Q: What surface of the target does this binder cover?

A: The binder, a nanobody, lies across a helix and the neighbouring loops and strand of PaaI, a bacterial hydroxyphenylacetyl-CoA thioesterase. All structures and outcomes here are computed, and none is confirmed by experiment.

Q: The target sequence is: MYADDLASQKAGITVDGVGPGRATARMTVTETMINGHAICHGGYVFLLADSAFAFACNTYGAPTVAQACDIVFVRPARLGERLVATAVERGRHGRSGIYDVTVTCGDDVIAEFRGRSRVLNPRAD

The starting nanobody is: QLQLVESGGGLVQAGGSMRLSCAASRNISYYLVGWHRQAPGKQRELVAKIIVDFTNYADSVKGRFTISRDNTKNTVYLQMNSLKVEDTAVYYCAAHGLRSYLDYWGQGTQVTVSS

Here is the predicted structure of the unmutated complex.
């Protein structure tokens, strides 16, 4: 039985730079993440971006969850590359939020991700 | 399954200080952890929260309360200074798993501030 962060922990994802509507997550592409062409499975790139999004959208009031996400893969990530996902808020309205996450390796863009968040269990005021 | 146990509550005079502890049964480094309080006849309110190294406070406690964590002990603290009678409440520790969407709550600890 896995804890709720085991997938991120086993992938070696670390998170820092948490601030209002912002977070940075990092991951190195390892041998367990690649296909037969030494290319990182897109699911790991998505997991990295989604992790940055989860922390960024939870910098405000009540706990907040992913409602919808999409990703565009710009170029493959390869074995040994150090990936950085930078999440920033684009806007919040009511219980919903929009966050953009750019995944980079050095100056190269690996993926662009957009997450739509939803505030859980609105607080009683 | 995550368990949270609060401690450190009790009786204190106005102007005094008190530190609450929330001991977790396992690693909570990547949980959103918060202290909530509920005064008699009032709704429960968030007092302070911590996620990684980011902290946020209710306006009513800013400058008086400090949330912190010790990841080696899986423990989150609430240092309460310059306590006021209106701080009297049951204080609850809560942890929200960002990927599981599950809330975990402690049993609460009473803080009573006397004039």
């Amino acid at each position: 039985m896995y804890a709720d962060d085991l997938a991120s922990q086993k992938a070696g994802i670390t998170v820092d730079g948490v601030g209002p509507g912002r977070a940075t997550a990092r991951m190195t592409v390892t041998e367990t993440m690649i296909n037969g062409h030494a290319i990182c499975h897109g699911g790991y790139v998505f997991l990295l971006a989604d992790s940055a999004f989860a922390f960024a959208c939870n910098t405000y009031g009540a706990p907040t969850v992913a409602q919808a996400c999409d990703i565009v893969f710009v170029r493959p990530a390869r074995l040994g590359e150090r990936l950085v996902a930078t999440a920033v808020e684009r806007g919040r309205h009511g219980r919903s939020g929009i966050y953009d996450v750019t995944v980079t390796c050095g100056d190269d863009v690996i993926a662009e991700f957009r997450g739509r968040s939803r505030v859980l269990n609105p607080r009683a005021d | 399954q995550l368990q949270l146990v609060e401690s450190g509550g009790g009786l204190v005079q106005a102007g005094g200080s008190m530190r609450l502890s929330c001991a977790a049964s396992r690693n909570i480094s990547y949980y959103l952890v918060g202290w909530h309080r509920q005064a008699p006849g009032k709704q429960r309110e968030l007092v302070a929260k911590i996620i990684v190294d980011f902290t946020n406070y209710a306006d009513s406690v800013k400058g008086r309360f400090t949330i912190s964590r010790d990841n080696t002990k899986n423990t989150v603290y609430l240092q309460m200074n310059s306590l006021k009678v209106e701080d009297t409440a049951v204080y609850y520790c809560a942890a929200h798993g960002l990927r599981s969407y599950l809330d975990y709550w402690g049993q609460g600890t009473q803080v009573t501030v006397s004039s």

Numbering runs sequentially along each chain, with no antibody scheme. Does Y30H+H96D raise, lower or preserve binding?

A: It lowers predicted binding sharply. In the parent, the best design so far, CDR1's Tyr30 rests on target Val15 and Phe55, and CDR3's His96 on target Pro63. The variant has no reliable placement. More polar side chains may suit these nonpolar patches poorly, but neither swap can be blamed alone.

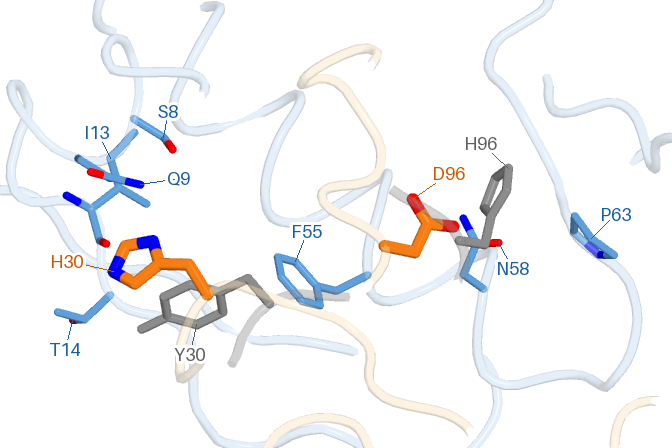
Y30H+H96D is shown near target Phe55, Asn58 and Pro63, with old side chains gray, new ones orange and target residues blue. Each close-up shows one of several predicted models, with close polar atoms joined by dashes; a bond that most other predictions lack is treated as absent in the text.

Q: I'm considering ordering F54Y+L98I. Is it better or worse than the parent?

A: Better; modelled binding improves, and this becomes the parent. In CDR2, Tyr54 covers target Val18, Gly19, Pro20 and Thr59 as phenylalanine does. In CDR3, Ile98 keeps leucine's contacts with Ala54, Phe55 and Asn58 on the target helix, and its backbone adds a hydrogen bond to Asn58.

The pose shifts: binder Asp53 gains hydrogen bonds to the backbone of target Gly17 and Val18, binder Tyr101 reaches target Leu120, and binder Leu32 leaves Asn58. The benefit may come from this reseating, which either swap could cause.

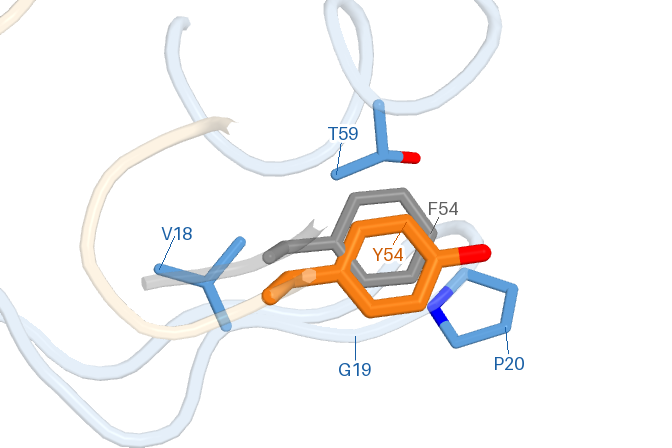
F54Y is shown with target Val18, Gly19, Pro20 and Thr59.

Q: Tell me what D53Y+D103L does to affinity.

A: It lowers predicted affinity. Binder Tyr53 retains the bonds to target Gly17 and Val18, though the pose moves and binder Val52 leaves target Val15. In CDR3, Asp103 touches target Pro63 and forms a salt bridge with target Arg123, whereas the uncharged leucine only grazes target Ala124. Either swap could be responsible.

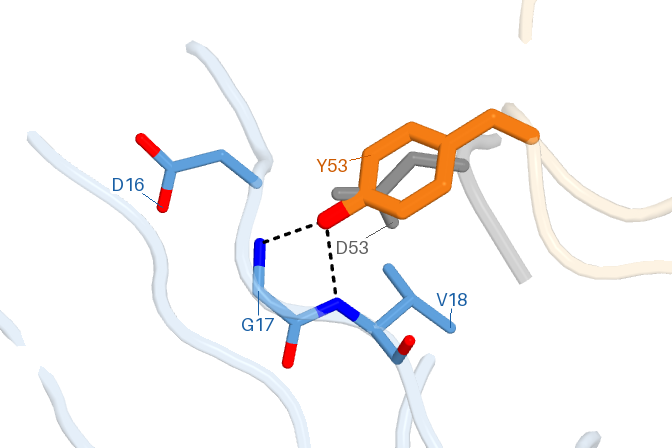
D53Y appears beside target Asp16, Gly17 and Val18.

Q: Should I prioritize Y30A+D53N?

A: No, binding is expected to fall. Binder Ala30 hardly reaches target Phe55, where tyrosine lies against the ring. Binder Asn53 loses aspartate's bonds to the target loop despite its similar shape. A new hydrogen bond from binder Tyr31 to target Asp4 apparently does not compensate.

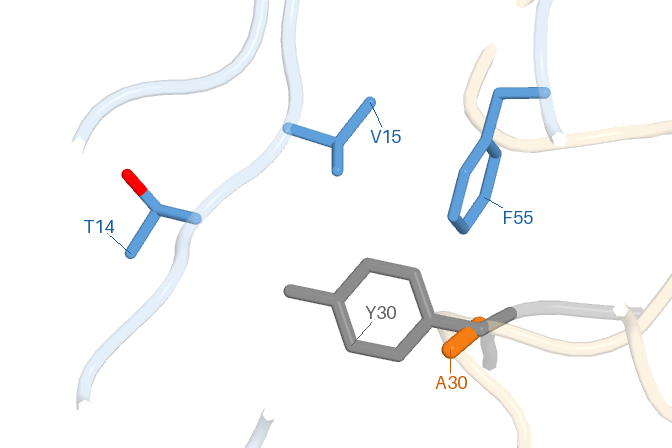
Y30A is drawn with target Thr14, Val15 and Phe55.

Q: Does Y54F+S100Y strengthen, weaken or preserve binding?

A: It weakens computed binding. Binder Phe54 meets the same residues as tyrosine, while CDR3's position 100 goes from brushing target Val65 to resting on target Asp4. The pose shifts, and binder Asp53 loses its bond to target Gly17. The hydroxyl of binder Tyr54 may matter, but the added bulk at 100 could equally be the cause.

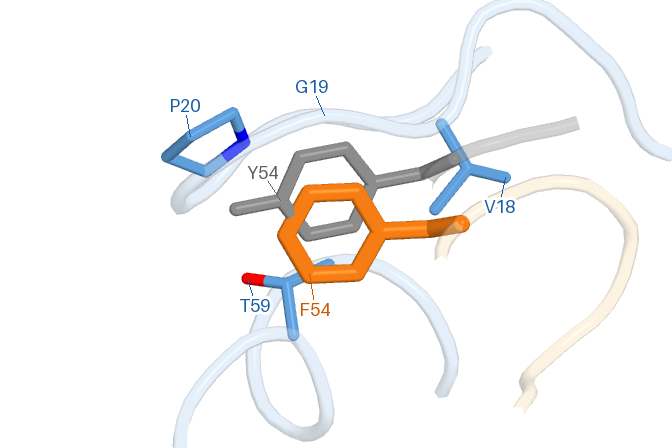
Y54F sits beside target Val18, Gly19, Pro20 and Thr59.

Q: If I order I51E+Y101G, should I expect better or worse binding?

A: Worse, by prediction. CDR2's Ile51 lies against target Phe55 and Asn58; glutamate instead meets target Val18 and Phe55, probably a poor setting for a charge. Binder Gly101 gives up most of tyrosine's contact with target Val65 and Leu120. In the shifted pose, binder Tyr30 gains contacts, but binder Lys49 and Asp53 lose hydrogen bonds to the target backbone.

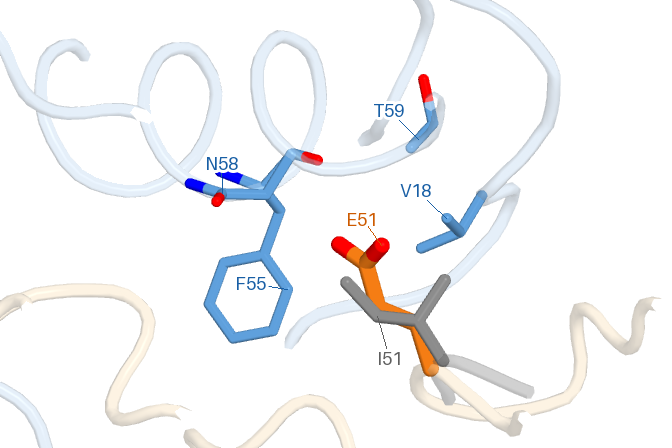
I51E is shown among target Val18, Phe55, Asn58 and Thr59.

Q: What does S100M+Y101M do to affinity?

A: It reduces modelled affinity. Binder Met100 reaches target Asp4, but Met101 keeps only target Leu120, losing the Val65 contact that the broad tyrosine ring provides. Binder His96 also leaves target Pro63, and Asp53 loses its bond to target Gly17, suggesting a looser fit overall.

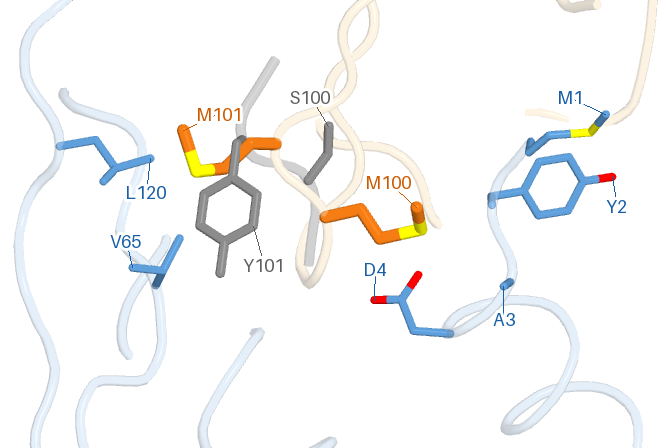
S100M+Y101M appears with target Asp4, Val65 and Leu120.

Q: Does Y54S+D103W deserve priority?

A: No, predicted binding falls steeply, and no dependable pose emerges. Serine is probably too small to replace binder Tyr54 across target Val18, Gly19, Pro20 and Thr59. Tryptophan also cannot reproduce binder Asp103's salt bridge to target Arg123.

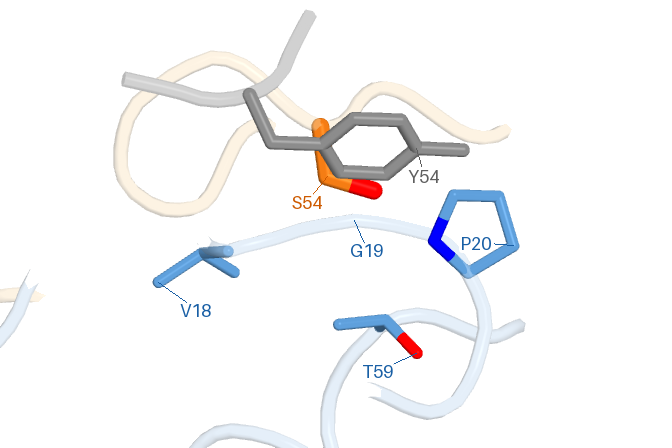
Y54S is drawn against target Val18, Gly19, Pro20 and Thr59.

Q: Is binding raised, lowered or preserved by V52M+D103W?

A: It is predicted to be lowered. CDR2's Val52 touches target Val15, Val18 and Phe55; the unbranched methionine misses Val15, and neighbouring binder Asp53 loses its loop bonds. Binder Trp103 keeps target Pro63 without the salt bridge. Since this variant still docks with Trp103, Y54S probably contributes to the previous collapse.

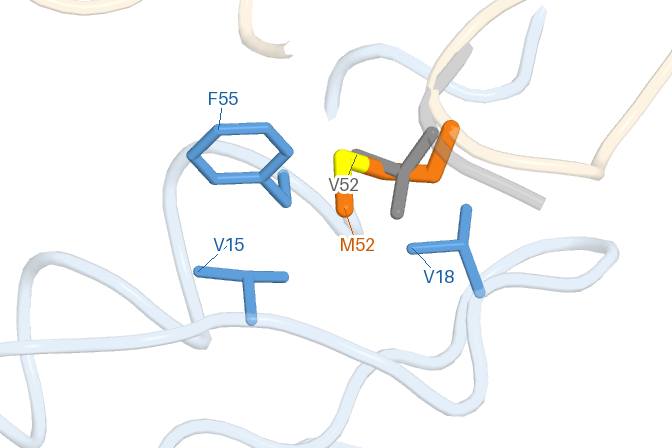
V52M is shown with target Val15, Val18 and Phe55.

Q: Before I order Y31L+D103M, is it better or worse than the parent?

A: Neither; computed binding is about the same, so the parent stays. CDR1's Tyr31 skims target Ala3 and Asp4, whereas leucine settles on target Tyr2. Binder Met103 loses the salt bridge, Asp53 loses its loop bonds, and Leu32 replaces Ile98 in packing against target Asn58. Either the new contacts compensate, or those polar links are not essential.

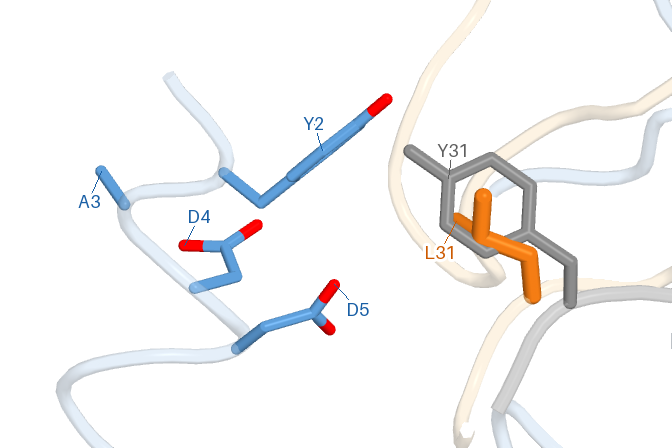
Y31L appears near target Tyr2, Ala3, Asp4 and Asp5.

Q: Tell me how Y30F+Y54T affects affinity.

A: Expected affinity drops. Binder Phe30 keeps target Phe55 and adds Asp5, Ser8 and Gln9. Binder Thr54 touches target Thr59 and bonds to the backbone of Val18, but leaves Gly19 and Pro20 uncovered. The pose shifts, costing binder Lys49 and Asp53 hydrogen bonds. Losing the ring at 54 plausibly outweighs the extra CDR1 contact.

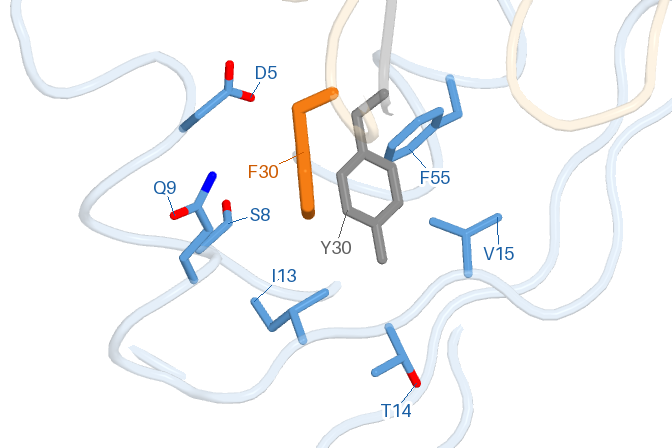
Y30F is drawn with target Asp5, Ser8, Gln9 and Phe55.

Q: Should D53Y+I98W be high on my list?

A: No, modelled binding falls a long way, with no trustworthy pose. Binder Ile98 fits against the target helix at Ala54, Phe55 and Asn58, where tryptophan may be too large. D53Y keeps its loop bonds in an earlier variant, which casts suspicion on I98W without isolating it.

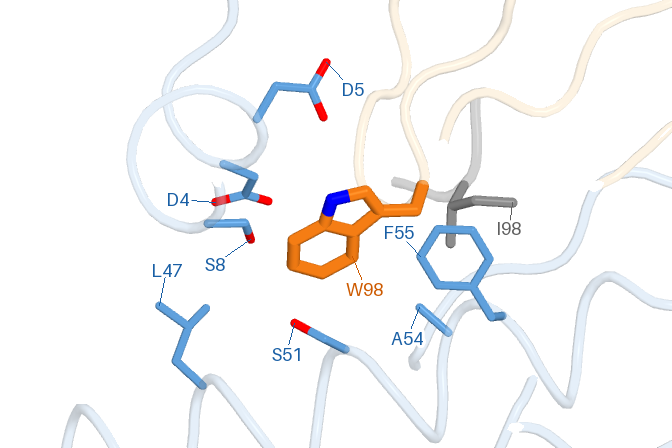
I98W is shown near target Ser8, Ser51, Ala54 and Phe55.

Q: Does Y30M+I51L raise, lower or preserve binding?

A: It raises predicted binding, and both swaps carry forward. Binder Met30 keeps target Phe55 and adds Tyr2. Binder Leu51 also keeps Phe55, exchanging target Asn58 for Val18 and Thr59, while binder Val52 slips off target Val15. Leucine branches farther from the backbone than isoleucine, which may help it bridge helix and loop, though either swap could supply the gain.

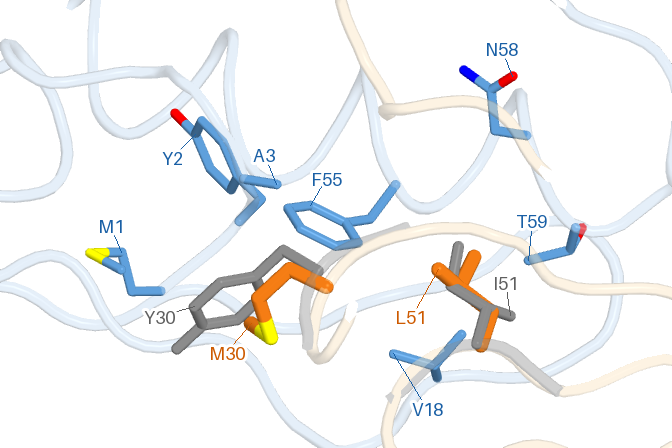
Y30M+I51L appears with target Tyr2, Val18, Phe55 and Thr59.

Q: I'm weighing an order for M30T+V52I+H96R. Better or worse?

A: Better; computed binding improves, making this the parent. Binder Thr30 retains target Phe55 but releases Tyr2. Binder Ile52, a carbon larger than valine, regains target Val15 alongside Val18 and Phe55. Binder Arg96 keeps histidine's hydrogen bond to target Asn58 and its contact with Pro63, trading contact with Ala62 for a bond to the backbone of Gly61. Fuller nonpolar packing and a longer hydrogen-bond donor may both help.

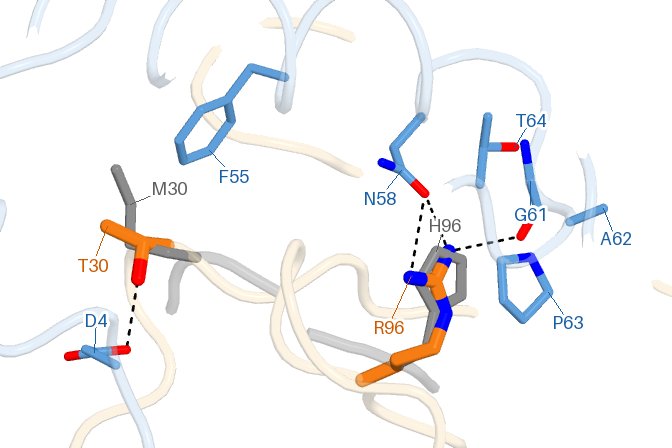
H96R and M30T are shown with target Phe55, Asn58, Gly61 and Pro63.

Q: What happens to affinity with R26Y+D53L+R96H?

A: Predicted affinity drops greatly. CDR1's position 26 only grazes the target's N-terminus with either side chain. Binder Leu53 loses aspartate's hold on target Gly17 and Val18, His96 gives up the bond to target Gly61, and Ile52 leaves target Val15. Loosening both target loops together may explain the fall, despite new contacts elsewhere in CDR3.

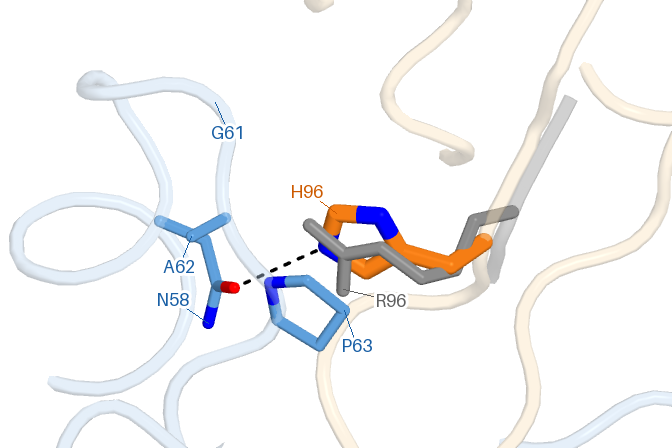
R96H is drawn beside target Asn58, Gly61, Ala62 and Pro63.

Q: Should I prioritize making T30D+L32E+L102H?

A: No, expected binding falls. Binder Asp30 still meets target Phe55, and CDR3's position 102 has no lasting contact either way. In CDR1, Leu32 rests on target Gly61, whereas glutamate merely brushes Asn58. Binder Lys49 loses its bonds to the backbone of target Thr59 and Tyr60, and binder Leu51 leaves Thr59. The added negative charges may disturb this region.

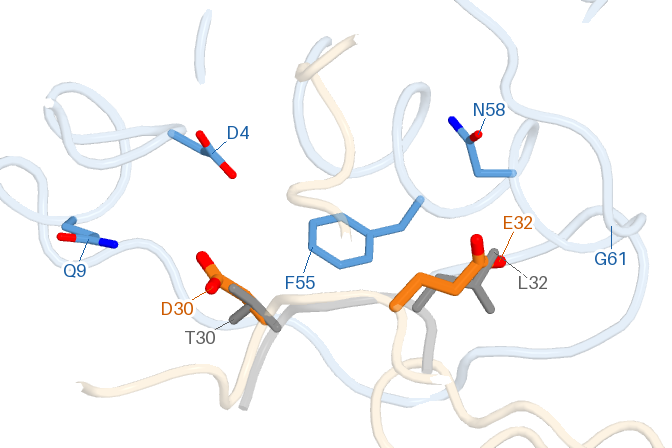
T30D and L32E appear near target Phe55, Asn58 and Gly61.

Q: Does N27E+I52W+D53Q increase, decrease or preserve binding?

A: It decreases modelled binding severely, leaving no credible pose. CDR1's Asn27 has no stable target contact in the parent, so the CDR2 swaps are likelier causes. Tryptophan may overfill binder Ile52's place among target Val15, Val18 and Phe55, while the longer, neutral glutamine may fit the target loop less well than aspartate.

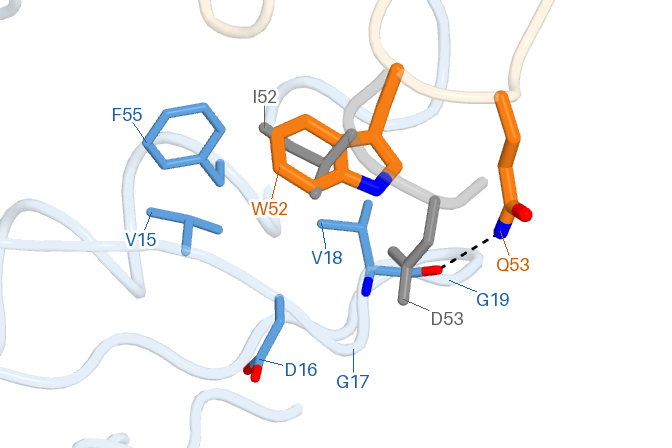
I52W and D53Q are shown with target Val15, Gly17, Val18 and Phe55.

Q: Would L51P+Y54N be a better or worse order than the parent?

A: Far worse in predicted binding, and its placement is uncertain. Binder Leu51 and Tyr54 together cover target Val18, Gly19, Pro20, Phe55 and Thr59. Proline may distort CDR2's backbone, and asparagine offers little of the ring's flat surface.

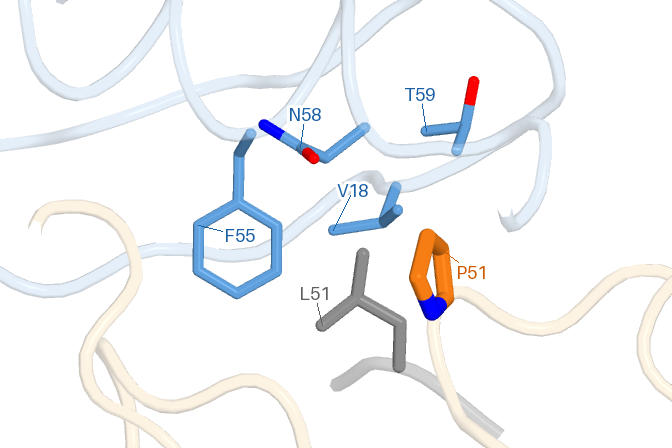
L51P is drawn with target Val18, Phe55, Asn58 and Thr59.

Q: Which design comes out best overall?

A: The one carrying Y30T+I51L+V52I+F54Y+H96R+L98I relative to the start. Its predicted binding is far better, and its interface is modelled with confidence.

Its sequence is: QLQLVESGGGLVQAGGSMRLSCAASRNISTYLVGWHRQAPGKQRELVAKILIDYTNYADSVKGRFTISRDNTKNTVYLQMNSLKVEDTAVYYCAARGIRSYLDYWGQGTQVTVSS

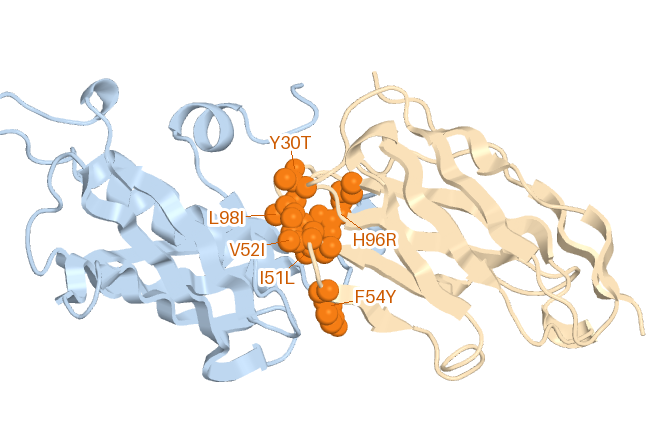
The whole complex shows the target in pale blue and the binder in pale orange, with side chains that differ from the start as orange spheres.

Q: What does this target want from a binder?

A: The predictions favor medium-sized nonpolar side chains around target Phe55: binder Leu51 and Ile52 reaching toward target Val18, and binder Ile98 on the helix. They favor an aromatic ring at binder position 54, over target Val18 to Pro20, with aspartate beside it at 53. Every variant replacing that aspartate fares worse, although its hydrogen bonds alone do not explain why.

Long, positively charged side chains supply other polar links. Binder Lys49 and Arg96 bond to the target backbone from Thr59 to Gly61, and binder Arg99 pairs with target Asp5 and Asp50, though positions 49 and 99 are never varied. Binder Tyr101 covers target Leu120, while binder position 30 accepts methionine or threonine.

The predictions disfavor tryptophan at binder positions 52 and 98, small polar residues at 54, proline at 51, and acidic residues at 32, 51 and 96. Because the swaps always come in combination, each single-position preference remains an inference.